# Antibody Fv variants against a Bacillales WYL domain-containing protein

Target, a WYL domain-containing protein from Bacillales (residues unprefixed): MSPVNIEKYVGRKAEIIYQDSKGNFTKRRVSVYSVRDGQVRVLDWGKKSFRTLKEERILSALPFVGRTG

Starting Fv and first reference (heavy chain H:, light chain L:, each numbered sequentially): VH: QVHLVQSGSELKKPGASVKVSCKASGYIFTDVPMKWVRQAPGQGLEWMGWIYPKTGDPAYAQGFTGRFVFSLDTSVDTAFLEISSLKTEDTGIYYCATDDDPDYDDDDDYANYLRVWGRGTLVTVSS VL: QSVLTQPPSASGTPGQSVNISCSGSSSNIGSNYVYWYQQLPGTAPKLLIYRTSSRPSGVPDRFSGSKSDTSASLAISGLRSEDEADYYCATNGNIDGSILFGGGTKLTVL

The predicted pose of the binder on its target:
């Protein structure tokens, strides 16, 4: 179940709660670039790197306003 | 198989403009960023920035925020680098590169590396 | 001057081992994976090591990477003449998907 519509954030920034493959919950600030076949491509602000996340593991998303580089 | 095919060498005079191309194949062009790297003659690799095809968002390294423009034509899976008001110090090889993001990666340390490179486009700016 | 410092040159004879160092800081190498690129004469760079110590398919296991604290090292064992190339370390930069390159090391195999 994915109650979060992350696709609406494509081209935008979000603060998400994400469950990693080890089951840990993390809060991440991301710029969202694409959503395809359950894969969400983001720029992770903490890591300053591109990531591919599983849409099903995004537990919440809120708008976030921040700087881009 | 992922390929990046870059346009041929350019010889230009100072003040002119150049537009080099990078045609991608073998992956979904809109899903991953296209990245650009410069190498001046006899010098090391210099990060220029990236453009994300899905959104059209570019990001430029310091020093590349003026005369350098990244652009795209997603109908033919091609990225472009335009350099205006060319200077002799713009002489160098310009590479496009991407990681072709082969699959899902849930690792927090998944990073920005350059797995696939074009062969480079030599731009020579000479009086 | 690169933020990541590499020796400008290194040399060895066939069969020997060499290490190429890459010194950075806590904000770059200390916090991120390190990548290595090999650039053979007249060619585009090629990914040699990713995630500090992993090899892409097709890269021989005589190439190995490691890091400790704020420094990284590329080790090449069993040197061959075809290893003569420029080697660049890299890591995540300070902004939005950027890459920070070392200045490069020219390896000569004598």
């Amino acid at each position: 179940m994915s109650p979060v519509n992350i696709e609406k954030y494509v081209g935008r920034k979000a603060e998400i709660i994400y469950q990693d493959s080890k089951g840990n919950f993390t809060k991440r600030r991301v710029s969202v670039y694409s959503v395809r076949d359950g894969q969400v491509r983001v720029l992770d602000w903490g890591k300053k790197s591109f990531r591919t996340l599983k849409e099903e593991r995004i537990l919440s998303a809120l708008p976030f306003v921040g700087r881009t580089g | 198989q992922v390929h990046l095919v870059q346009s041929g060498s350019e010889l230009k005079k100072p003040g002119a403009s150049v537009k080099v191309s990078c045609k991608a194949s073998g992956y979904i062009f809109t899903d991953v960023p296209m990245k650009w790297v410069r190498q001046a003659p006899g010098q090391g690799l210099e990060w220029m920035g990236w453009i994300y095809p899905k959104t059209g968002d570019p990001a430029y390294a310091q020093g590349f925020t003026g005369r350098f423009v990244f652009s795209l034509d997603t109908s033919v899976d091609t990225a472009f680098l335009e350099i205006s008001s060319l200077k002799t110090e713009d002489t160098g090889i310009y590479y496009c590169a991407t990681d072709d993001d082969p699959d899902y990666d849930d690792d927090d340390d998944y990073a920005n590396y350059l797995r696939v490179w074009g062969r480079g486009t030599l731009v020579t700016v000479s009086s | 001057q690169s933020v990541l410092t590499q020796p400008p040159s290194a040399s060895g004879t066939p069969g020997q081992s060499v290490n190429i160092s890459c010194s950075g800081s806590s904000s770059n190498i200390g916090s991120n994976y390190v990548y290595w690129y090999q650039q053979l004469p007249g060619t585009a760079p090629k990914l040699l090591i990713y995630r500090t110590s992993s090899r892409p398919s097709g890269v021989p296991d005589r190439f190995s990477g490691s890091k400790s604290d704020t420094s990284a090292s590329l080790a090449i064992s069993g040197l061959r003449s075809e290893d003569e190339a420029d080697y660049y370390c890299a890591t995540n930069g300070n902004i939005d998907g950027s890459i920070l390159f070392g200045g490069g090391t020219k390896l000569t195999v004598l």

All structures and outcomes here come from a structure prediction model, and no binding has been measured.

## Lysine in place of H:Val32, tryptophan in place of H:Asp108, tyrosine in place of H:Asp109

H:Val32 grazes Arg41, H:Asp108 has a backbone hydrogen bond to Arg51, and H:Asp109 forms a salt bridge with Lys47. Predicted binding is much weaker. No reliable pose emerges, but removing two acids and adding a base probably suits this basic surface poorly.

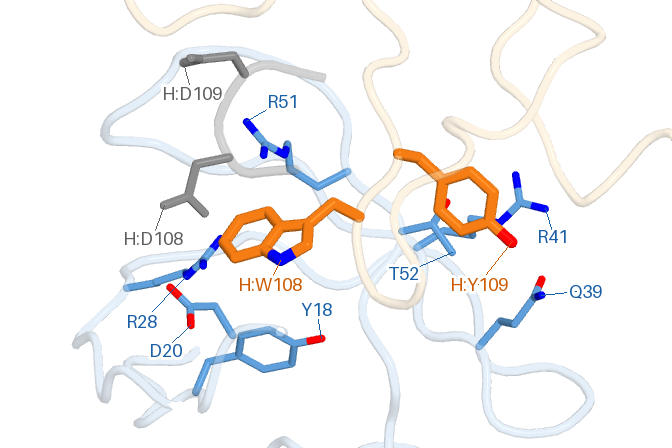
H:Trp108 and H:Tyr109 overlaid on the reference pose near Arg28 and Arg51, with old side chains gray, new ones orange and target residues blue. Only one of the repeated predictions is pictured each time, with dashes for its possible hydrogen bonds; some don't hold up in repeat predictions, and the text doesn't count them.

## Asparagine in place of H:Lys35, glycine in place of H:Trp50, isoleucine in place of H:Tyr110

All three original residues lie against Phe50. H:Trp50 also meets Tyr33, while H:Tyr110 touches Arg51 and has a backbone hydrogen bond to Ser49. The combination is predicted to be strongly deleterious. The Fv cannot be placed with confidence, plausibly because smaller side chains dismantle the enclosure around Phe50.

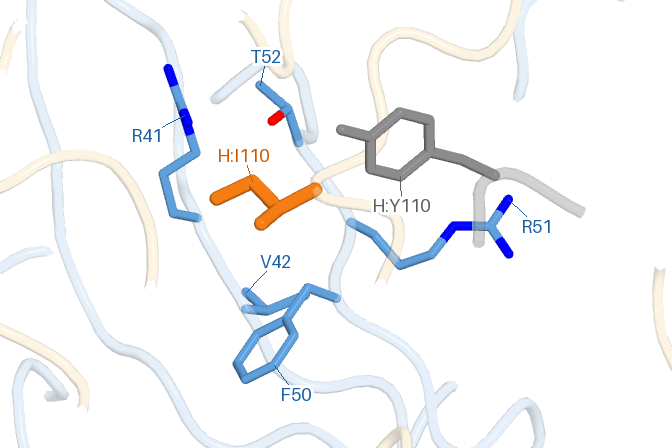
H:Ile110 superimposed on the reference pose beside Phe50 and Arg51.

## Leucine in place of L:Gly97

This CDR-L3 glycine shares a backbone-to-backbone hydrogen bond with Lys48. Predicted affinity is far lower with leucine, and the pose is uncertain. Such a close approach may leave no room for a bulky side chain, or may need backbone angles that favor glycine.

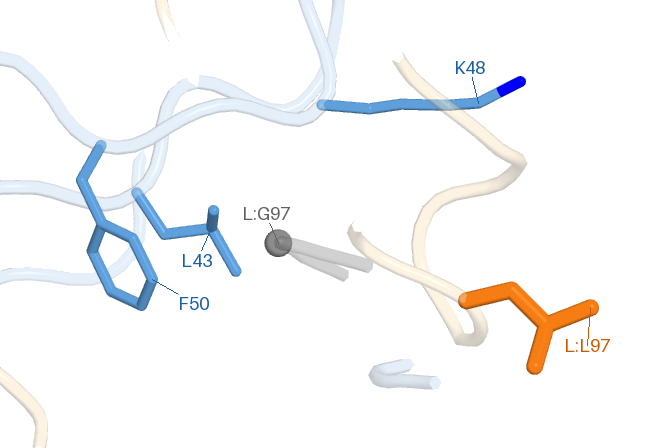
L:Leu97 laid onto the reference pose with Leu43, Lys48 and Phe50.

## Glutamine in place of H:Trp50, alanine in place of L:Ile95, tryptophan in place of L:Asp96

H:Trp50 contacts Tyr33 and Phe50, L:Ile95 brushes Lys48, and L:Asp96 rests against Leu43. The variant has much weaker predicted binding and no dependable pose. Losing the heavy-chain indole is one possible cause, and crowding from the new one in CDR-L3 is another.

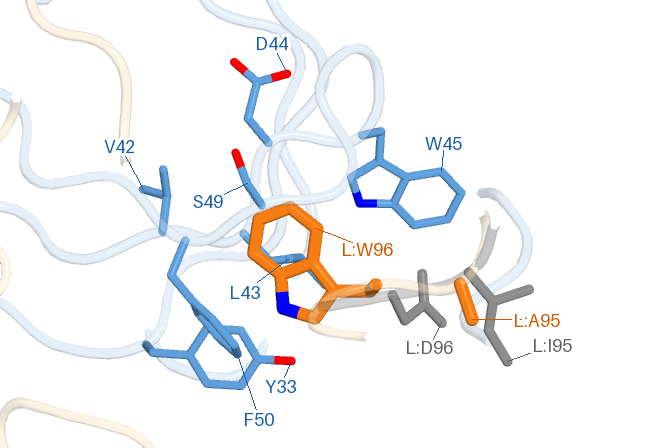
L:Ala95 and L:Trp96 overlaid on the reference pose near Leu43, Trp45 and Phe50.

## Serine in place of L:Ile95

The isoleucine, in CDR-L3, makes only marginal contact with Lys48. This change is predicted to be beneficial, and the variant becomes the reference. Serine touches Lys48 just as lightly, and H:Asn112 loses its hydrogen bond to the Phe50 backbone, so the contacts do not explain the gain.

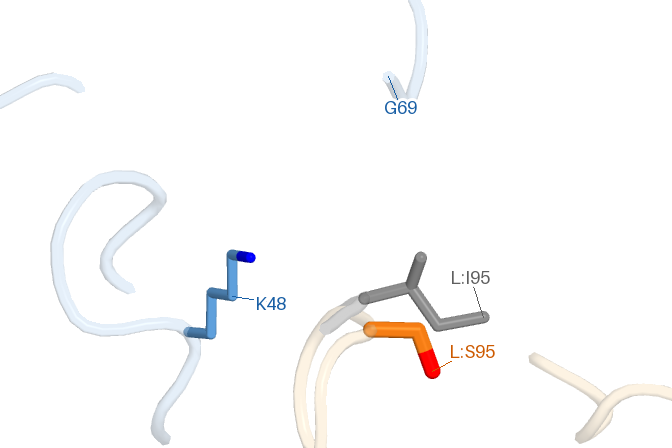
Serine in place of L:Ile95, with Lys48 and Gly69.

## Arginine in place of H:Tyr52, glutamate in place of H:Asp106, serine in place of H:Asp109

H:Tyr52 sits against Tyr33 and Phe50, and H:Asp106 pairs with Arg57. H:Asp109 has no stable contact in this reference. Predicted affinity is much lower, with no trustworthy pose. An added arginine and one fewer acid may again oppose the target's positive charge.

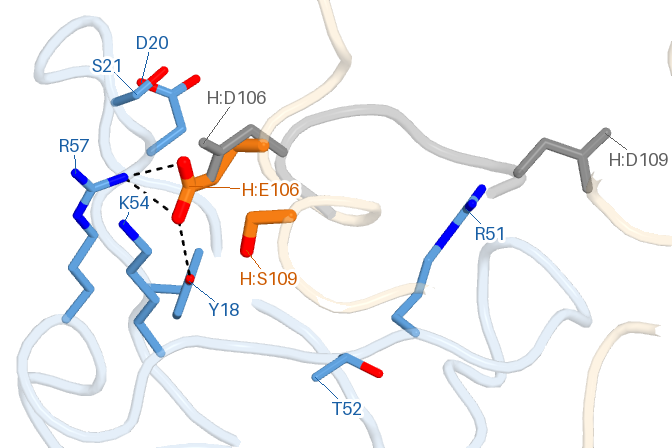
H:Glu106 and H:Ser109 with Arg51, Lys54 and Arg57.

## Leucines in place of H:Asp105 and H:Asp109, proline in place of H:Ala111

In CDR-H3, H:Asp105 makes a salt bridge with Arg51 and backbone hydrogen bonds with Arg51 and Thr52. H:Ala111 touches Phe50, while H:Asp109 lacks a steady partner. Together the changes are predicted to be highly deleterious. The binding mode is unresolved, perhaps because the loop loses two charges while proline constrains its backbone.

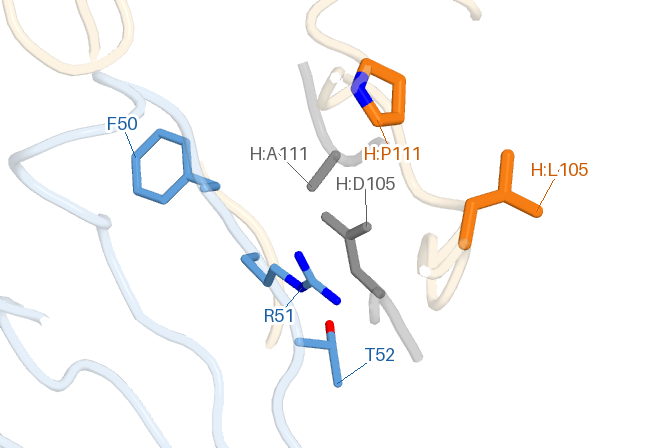
H:Leu105 and H:Pro111 with Phe50, Arg51 and Thr52.

## Isoleucine in place of H:Pro33

This CDR-H1 proline lies against Phe50. With this change alone, predicted binding is far weaker and no convincing complex forms. Isoleucine is also nonpolar, which suggests that proline's compact shape or backbone restraint matters here.

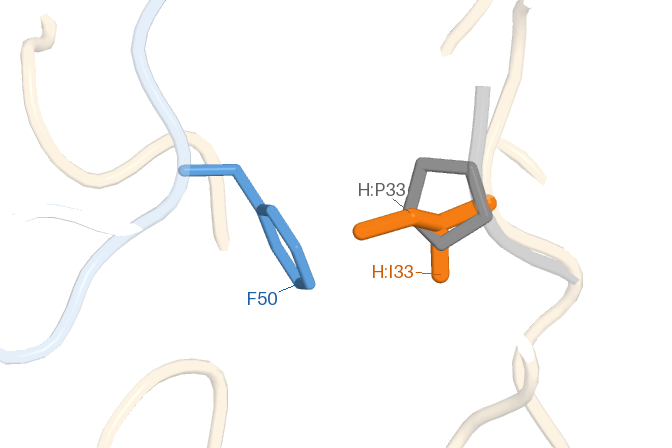
H:Ile33 superimposed on the reference pose next to Phe50.

## Leucine in place of H:Pro33, threonine in place of H:Asp105, glutamate in place of H:Asp108

The proline contacts Phe50, both aspartates form salt bridges with Arg51, and H:Asp105 adds its backbone bonds. Predicted affinity is again far lower, and placement is unreliable. Losing the proline could be enough, given the isoleucine result, though disturbed pairing with Arg51 may contribute.

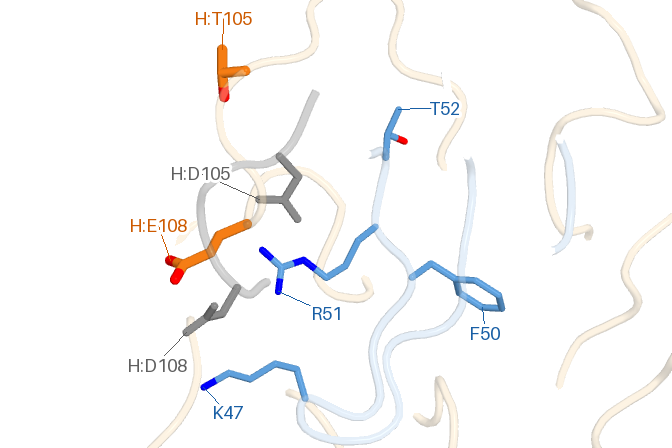
H:Thr105 and H:Glu108 laid onto the reference pose near Arg51 and Thr52.

## Leucine in place of H:Thr55, methionine in place of H:Tyr104, serine in place of L:Gly97

H:Thr55 meets Tyr33, H:Tyr104 spans Gln39, Thr52, Leu53 and Lys54, and L:Gly97 bonds to the Lys48 backbone. This set is predicted to be strongly deleterious. New contacts cannot be assigned. The glycine is a suspect, since leucine there also fares badly, but so is the loss of tyrosine's broad ring.

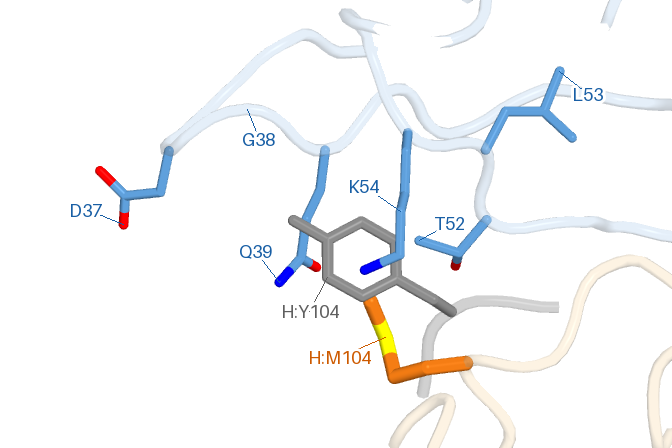
Methionine in place of H:Tyr104, with Gln39, Thr52, Leu53 and Lys54.

## Leucine in place of H:Lys54, serines in place of H:Thr55 and H:Asp105

H:Lys54 skims Val10, Tyr33 and Ser34, H:Thr55 contacts Tyr33, and H:Asp105 holds Arg51 and Thr52. The result is much weaker predicted binding.

H:Leu54 packs against Val10, but H:Ser55 only grazes Tyr33, which H:Asp57 also releases. H:Ser105 merely brushes Lys54, and H:Asp107 approaches the like-charged Asp20. The lost bonds and looser hold on Tyr33 probably outweigh the added packing.

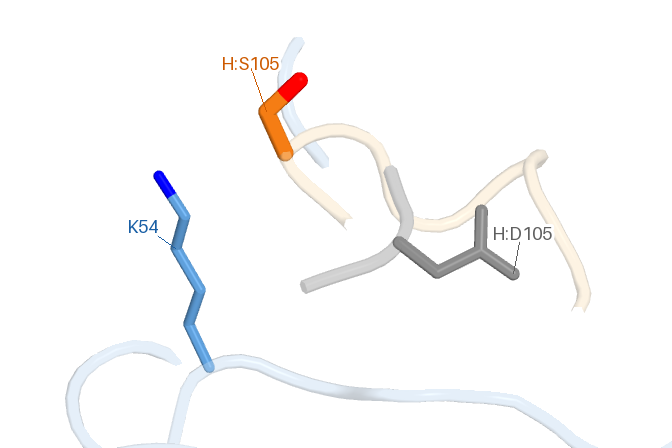
H:Ser105 near Lys54, with the reference binder overlaid on the new pose.

## Valine in place of H:Pro33, tyrosine in place of H:Pro102, lysine in place of H:Asp106

The prolines touch Phe50 and Arg41 respectively, and H:Asp106 forms a salt bridge with Arg57. Predicted affinity is far lower.

Valine and tyrosine keep the prolines' partners, but H:Lys106 finds none. CDR-H2 loses packing against Tyr33 and Phe50, although H:Tyr52 gains a hydrogen bond to the Tyr33 backbone. Charge reversal and altered loop shape are both plausible causes.

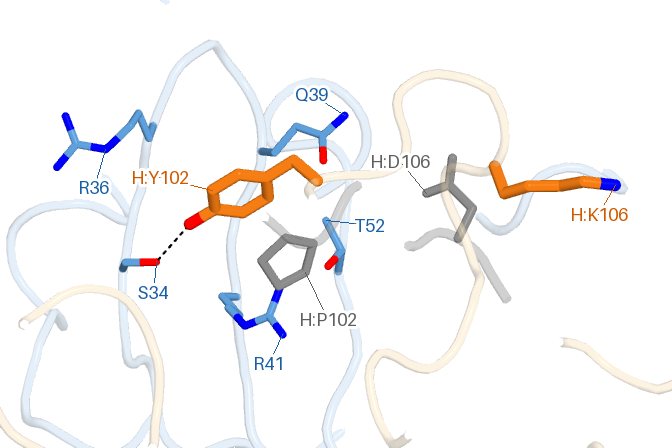
H:Tyr102 and H:Lys106 with Gln39, Arg41 and Thr52, the reference binder laid onto the new pose.

## Tyrosine in place of H:Trp50, tryptophan in place of H:Tyr52, phenylalanine in place of H:Asp109

Both CDR-H2 aromatics contact Tyr33 and Phe50, whereas H:Asp109 has no lasting contact. The changes are predicted to be severely deleterious, leaving the pose in doubt. Ring size may matter in this cluster, though removing a CDR-H3 acid could also be responsible.

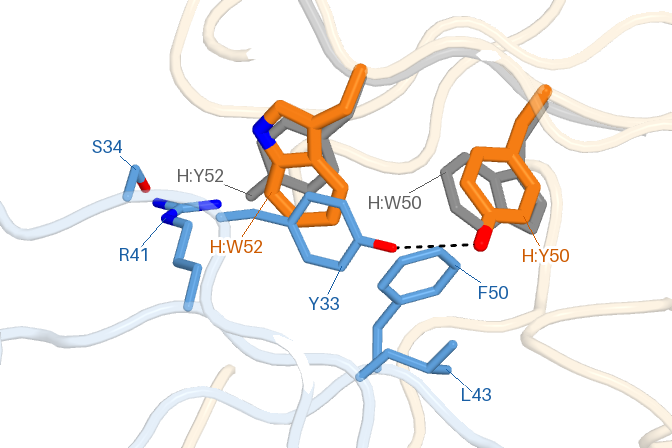
H:Tyr50 and H:Trp52 with Tyr33, Leu43 and Phe50.

## Asparagine in place of H:Tyr104, leucine in place of H:Asp105, glutamate in place of H:Asp107

H:Tyr104 covers Gln39 and Thr52 through Lys54, H:Asp105 engages Arg51 and Thr52, and H:Asp107 has a backbone hydrogen bond to Arg51. Predicted binding is weaker.

H:Asn104 scarcely reaches the target, and H:Leu105 trades the polar bonds for packing against Lys54. H:Glu107 keeps its backbone bond but lies against Asp20. Reduced coverage, a missing salt bridge and repulsion may each contribute.

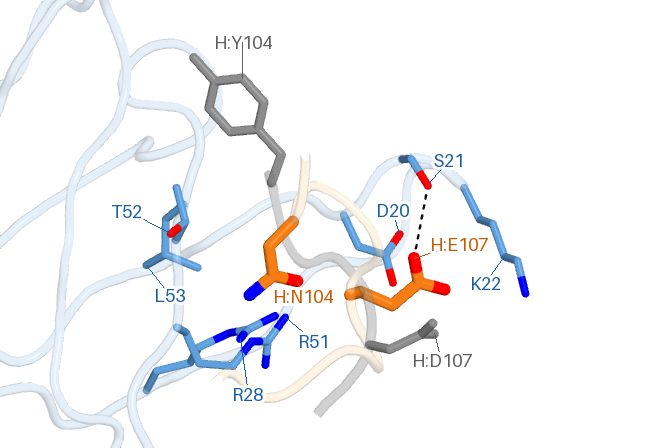
H:Asn104 and H:Glu107 with Asp20, Arg51 and Thr52.

## Tyrosine in place of H:Val32, threonine in place of H:Pro58, leucine in place of L:Asp96

H:Val32 rests against Arg41 and L:Asp96 against Leu43, while H:Pro58 in CDR-H2 has no consistent contact. Predicted affinity is higher, and all three changes join L:Ser95 in the reference.

H:Tyr32 adds a hydrogen bond to Arg41, and L:Leu96 reaches Leu43, Trp45 and Lys48. H:Thr58 stays unengaged, but neighboring H:Asp57 gains a hydrogen bond to Tyr33. Leucine likely suits its largely nonpolar patch better than a carboxylate does, although no change is isolated.

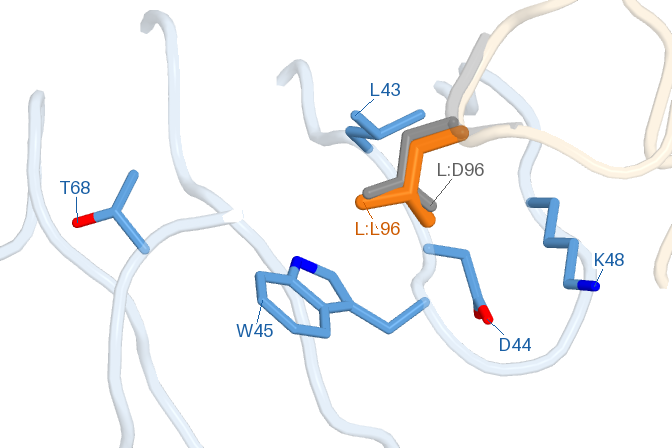
Leucine in place of L:Asp96, with Leu43, Trp45 and Lys48.

## Glutamine in place of H:Tyr52, leucine in place of H:Tyr113, phenylalanine in place of H:Leu114

H:Tyr52 contacts Tyr33 and Phe50, and neither CDR-H3 residue steadily touches the target. The combination is predicted to be beneficial and is carried forward.

H:Gln52 retains only Tyr33, and H:Tyr104 leaves Thr52 and Lys54. H:Asp31 shifts its packing from Arg36 to Ser34 and Arg41, gaining a hydrogen bond to Ser34. The benefit may be indirect, through repositioned loops, and cannot be assigned to one change.

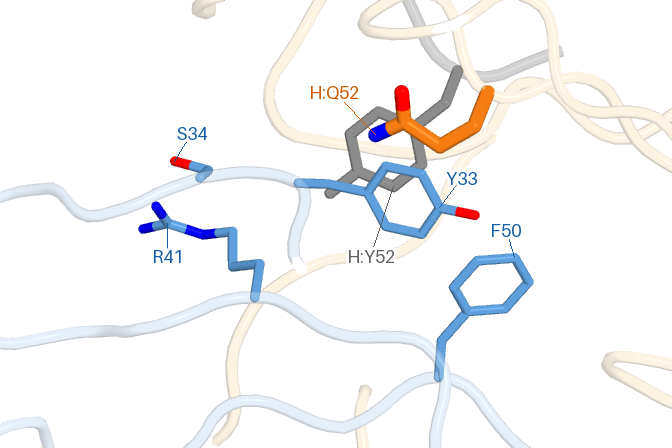
Glutamine in place of H:Tyr52, with Tyr33, Ser34, Arg41 and Phe50.

## Leucine in place of H:Lys54, threonine in place of H:Asp101, valine in place of L:Leu96

H:Lys54 lies against Val10 and Tyr33, and L:Leu96 against Leu43, Trp45 and Lys48. H:Asp101 in CDR-H3 makes a salt bridge with Arg41 and a hydrogen bond to Thr52. Predicted binding is weaker, so the reference stands.

H:Leu54 and L:Val96 keep the same partners, but H:Thr101 disengages, and H:Asp31 loses its bonds to Ser34 and Arg41. Depriving Arg41 of two salt bridges is the likeliest explanation.

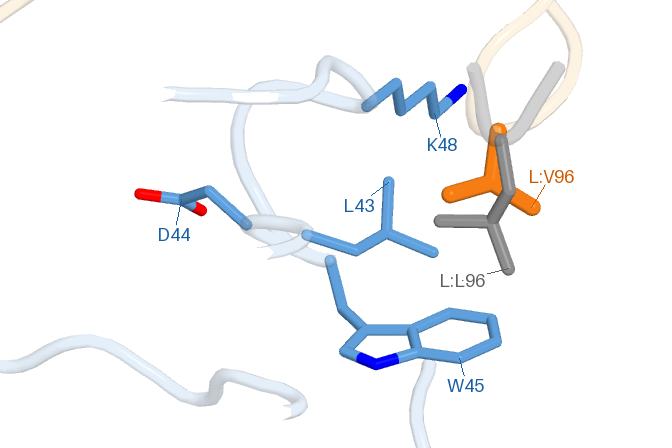
Valine in place of L:Leu96, with Leu43, Trp45 and Lys48.

## The best design and what the target favors

The best design has much higher predicted affinity than the start and a confidently modelled interface. It carries H:Tyr32, H:Gln52, H:Thr58, H:Leu113, H:Phe114, L:Ser95 and L:Leu96.

Final sequence: VH: QVHLVQSGSELKKPGASVKVSCKASGYIFTDYPMKWVRQAPGQGLEWMGWIQPKTGDTAYAQGFTGRFVFSLDTSVDTAFLEISSLKTEDTGIYYCATDDDPDYDDDDDYANLFRVWGRGTLVTVSS VL: QSVLTQPPSASGTPGQSVNISCSGSSSNIGSNYVYWYQQLPGTAPKLLIYRTSSRPSGVPDRFSGSKSDTSASLAISGLRSEDEADYYCATNGNSLGSILFGGGTKLTVL

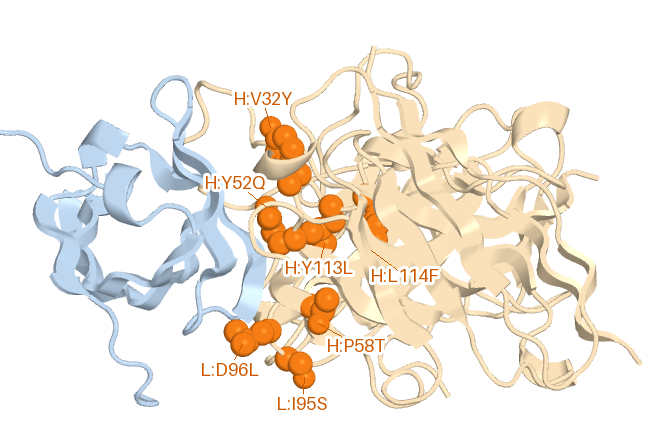
The final complex, with the target pale blue, the binder pale orange and side chains that differ from the start as orange spheres.

The predictions favor acids facing the target's arginines. In the final model, H:Asp31 pairs with Arg36 and Arg41, H:Asp101 with Arg41, H:Asp107 with Arg57, and H:Asp109 with Arg28 and Arg51. CDR-H3 pairings shift between designs, so the loop's overall acidity may matter more than any one pair.

Around Phe50, they favor keeping compact H:Pro33, long H:Lys35 and aromatic H:Trp50. Tyr33 accepts packing from polar CDR-H2 residues, and Arg41 takes a hydrogen-bonding ring at H:Tyr32. In CDR-L3, the favored arrangement is small, polar L:Ser95, aliphatic L:Leu96 against Leu43 and Trp45, and L:Gly97 at the Lys48 backbone.

Single changes argue against bulky replacements for H:Pro33 or L:Gly97. Combined changes argue, less directly, against replacing H:Trp50, stripping acids from CDR-H3, adding positive charge, or extending an acid toward Asp20.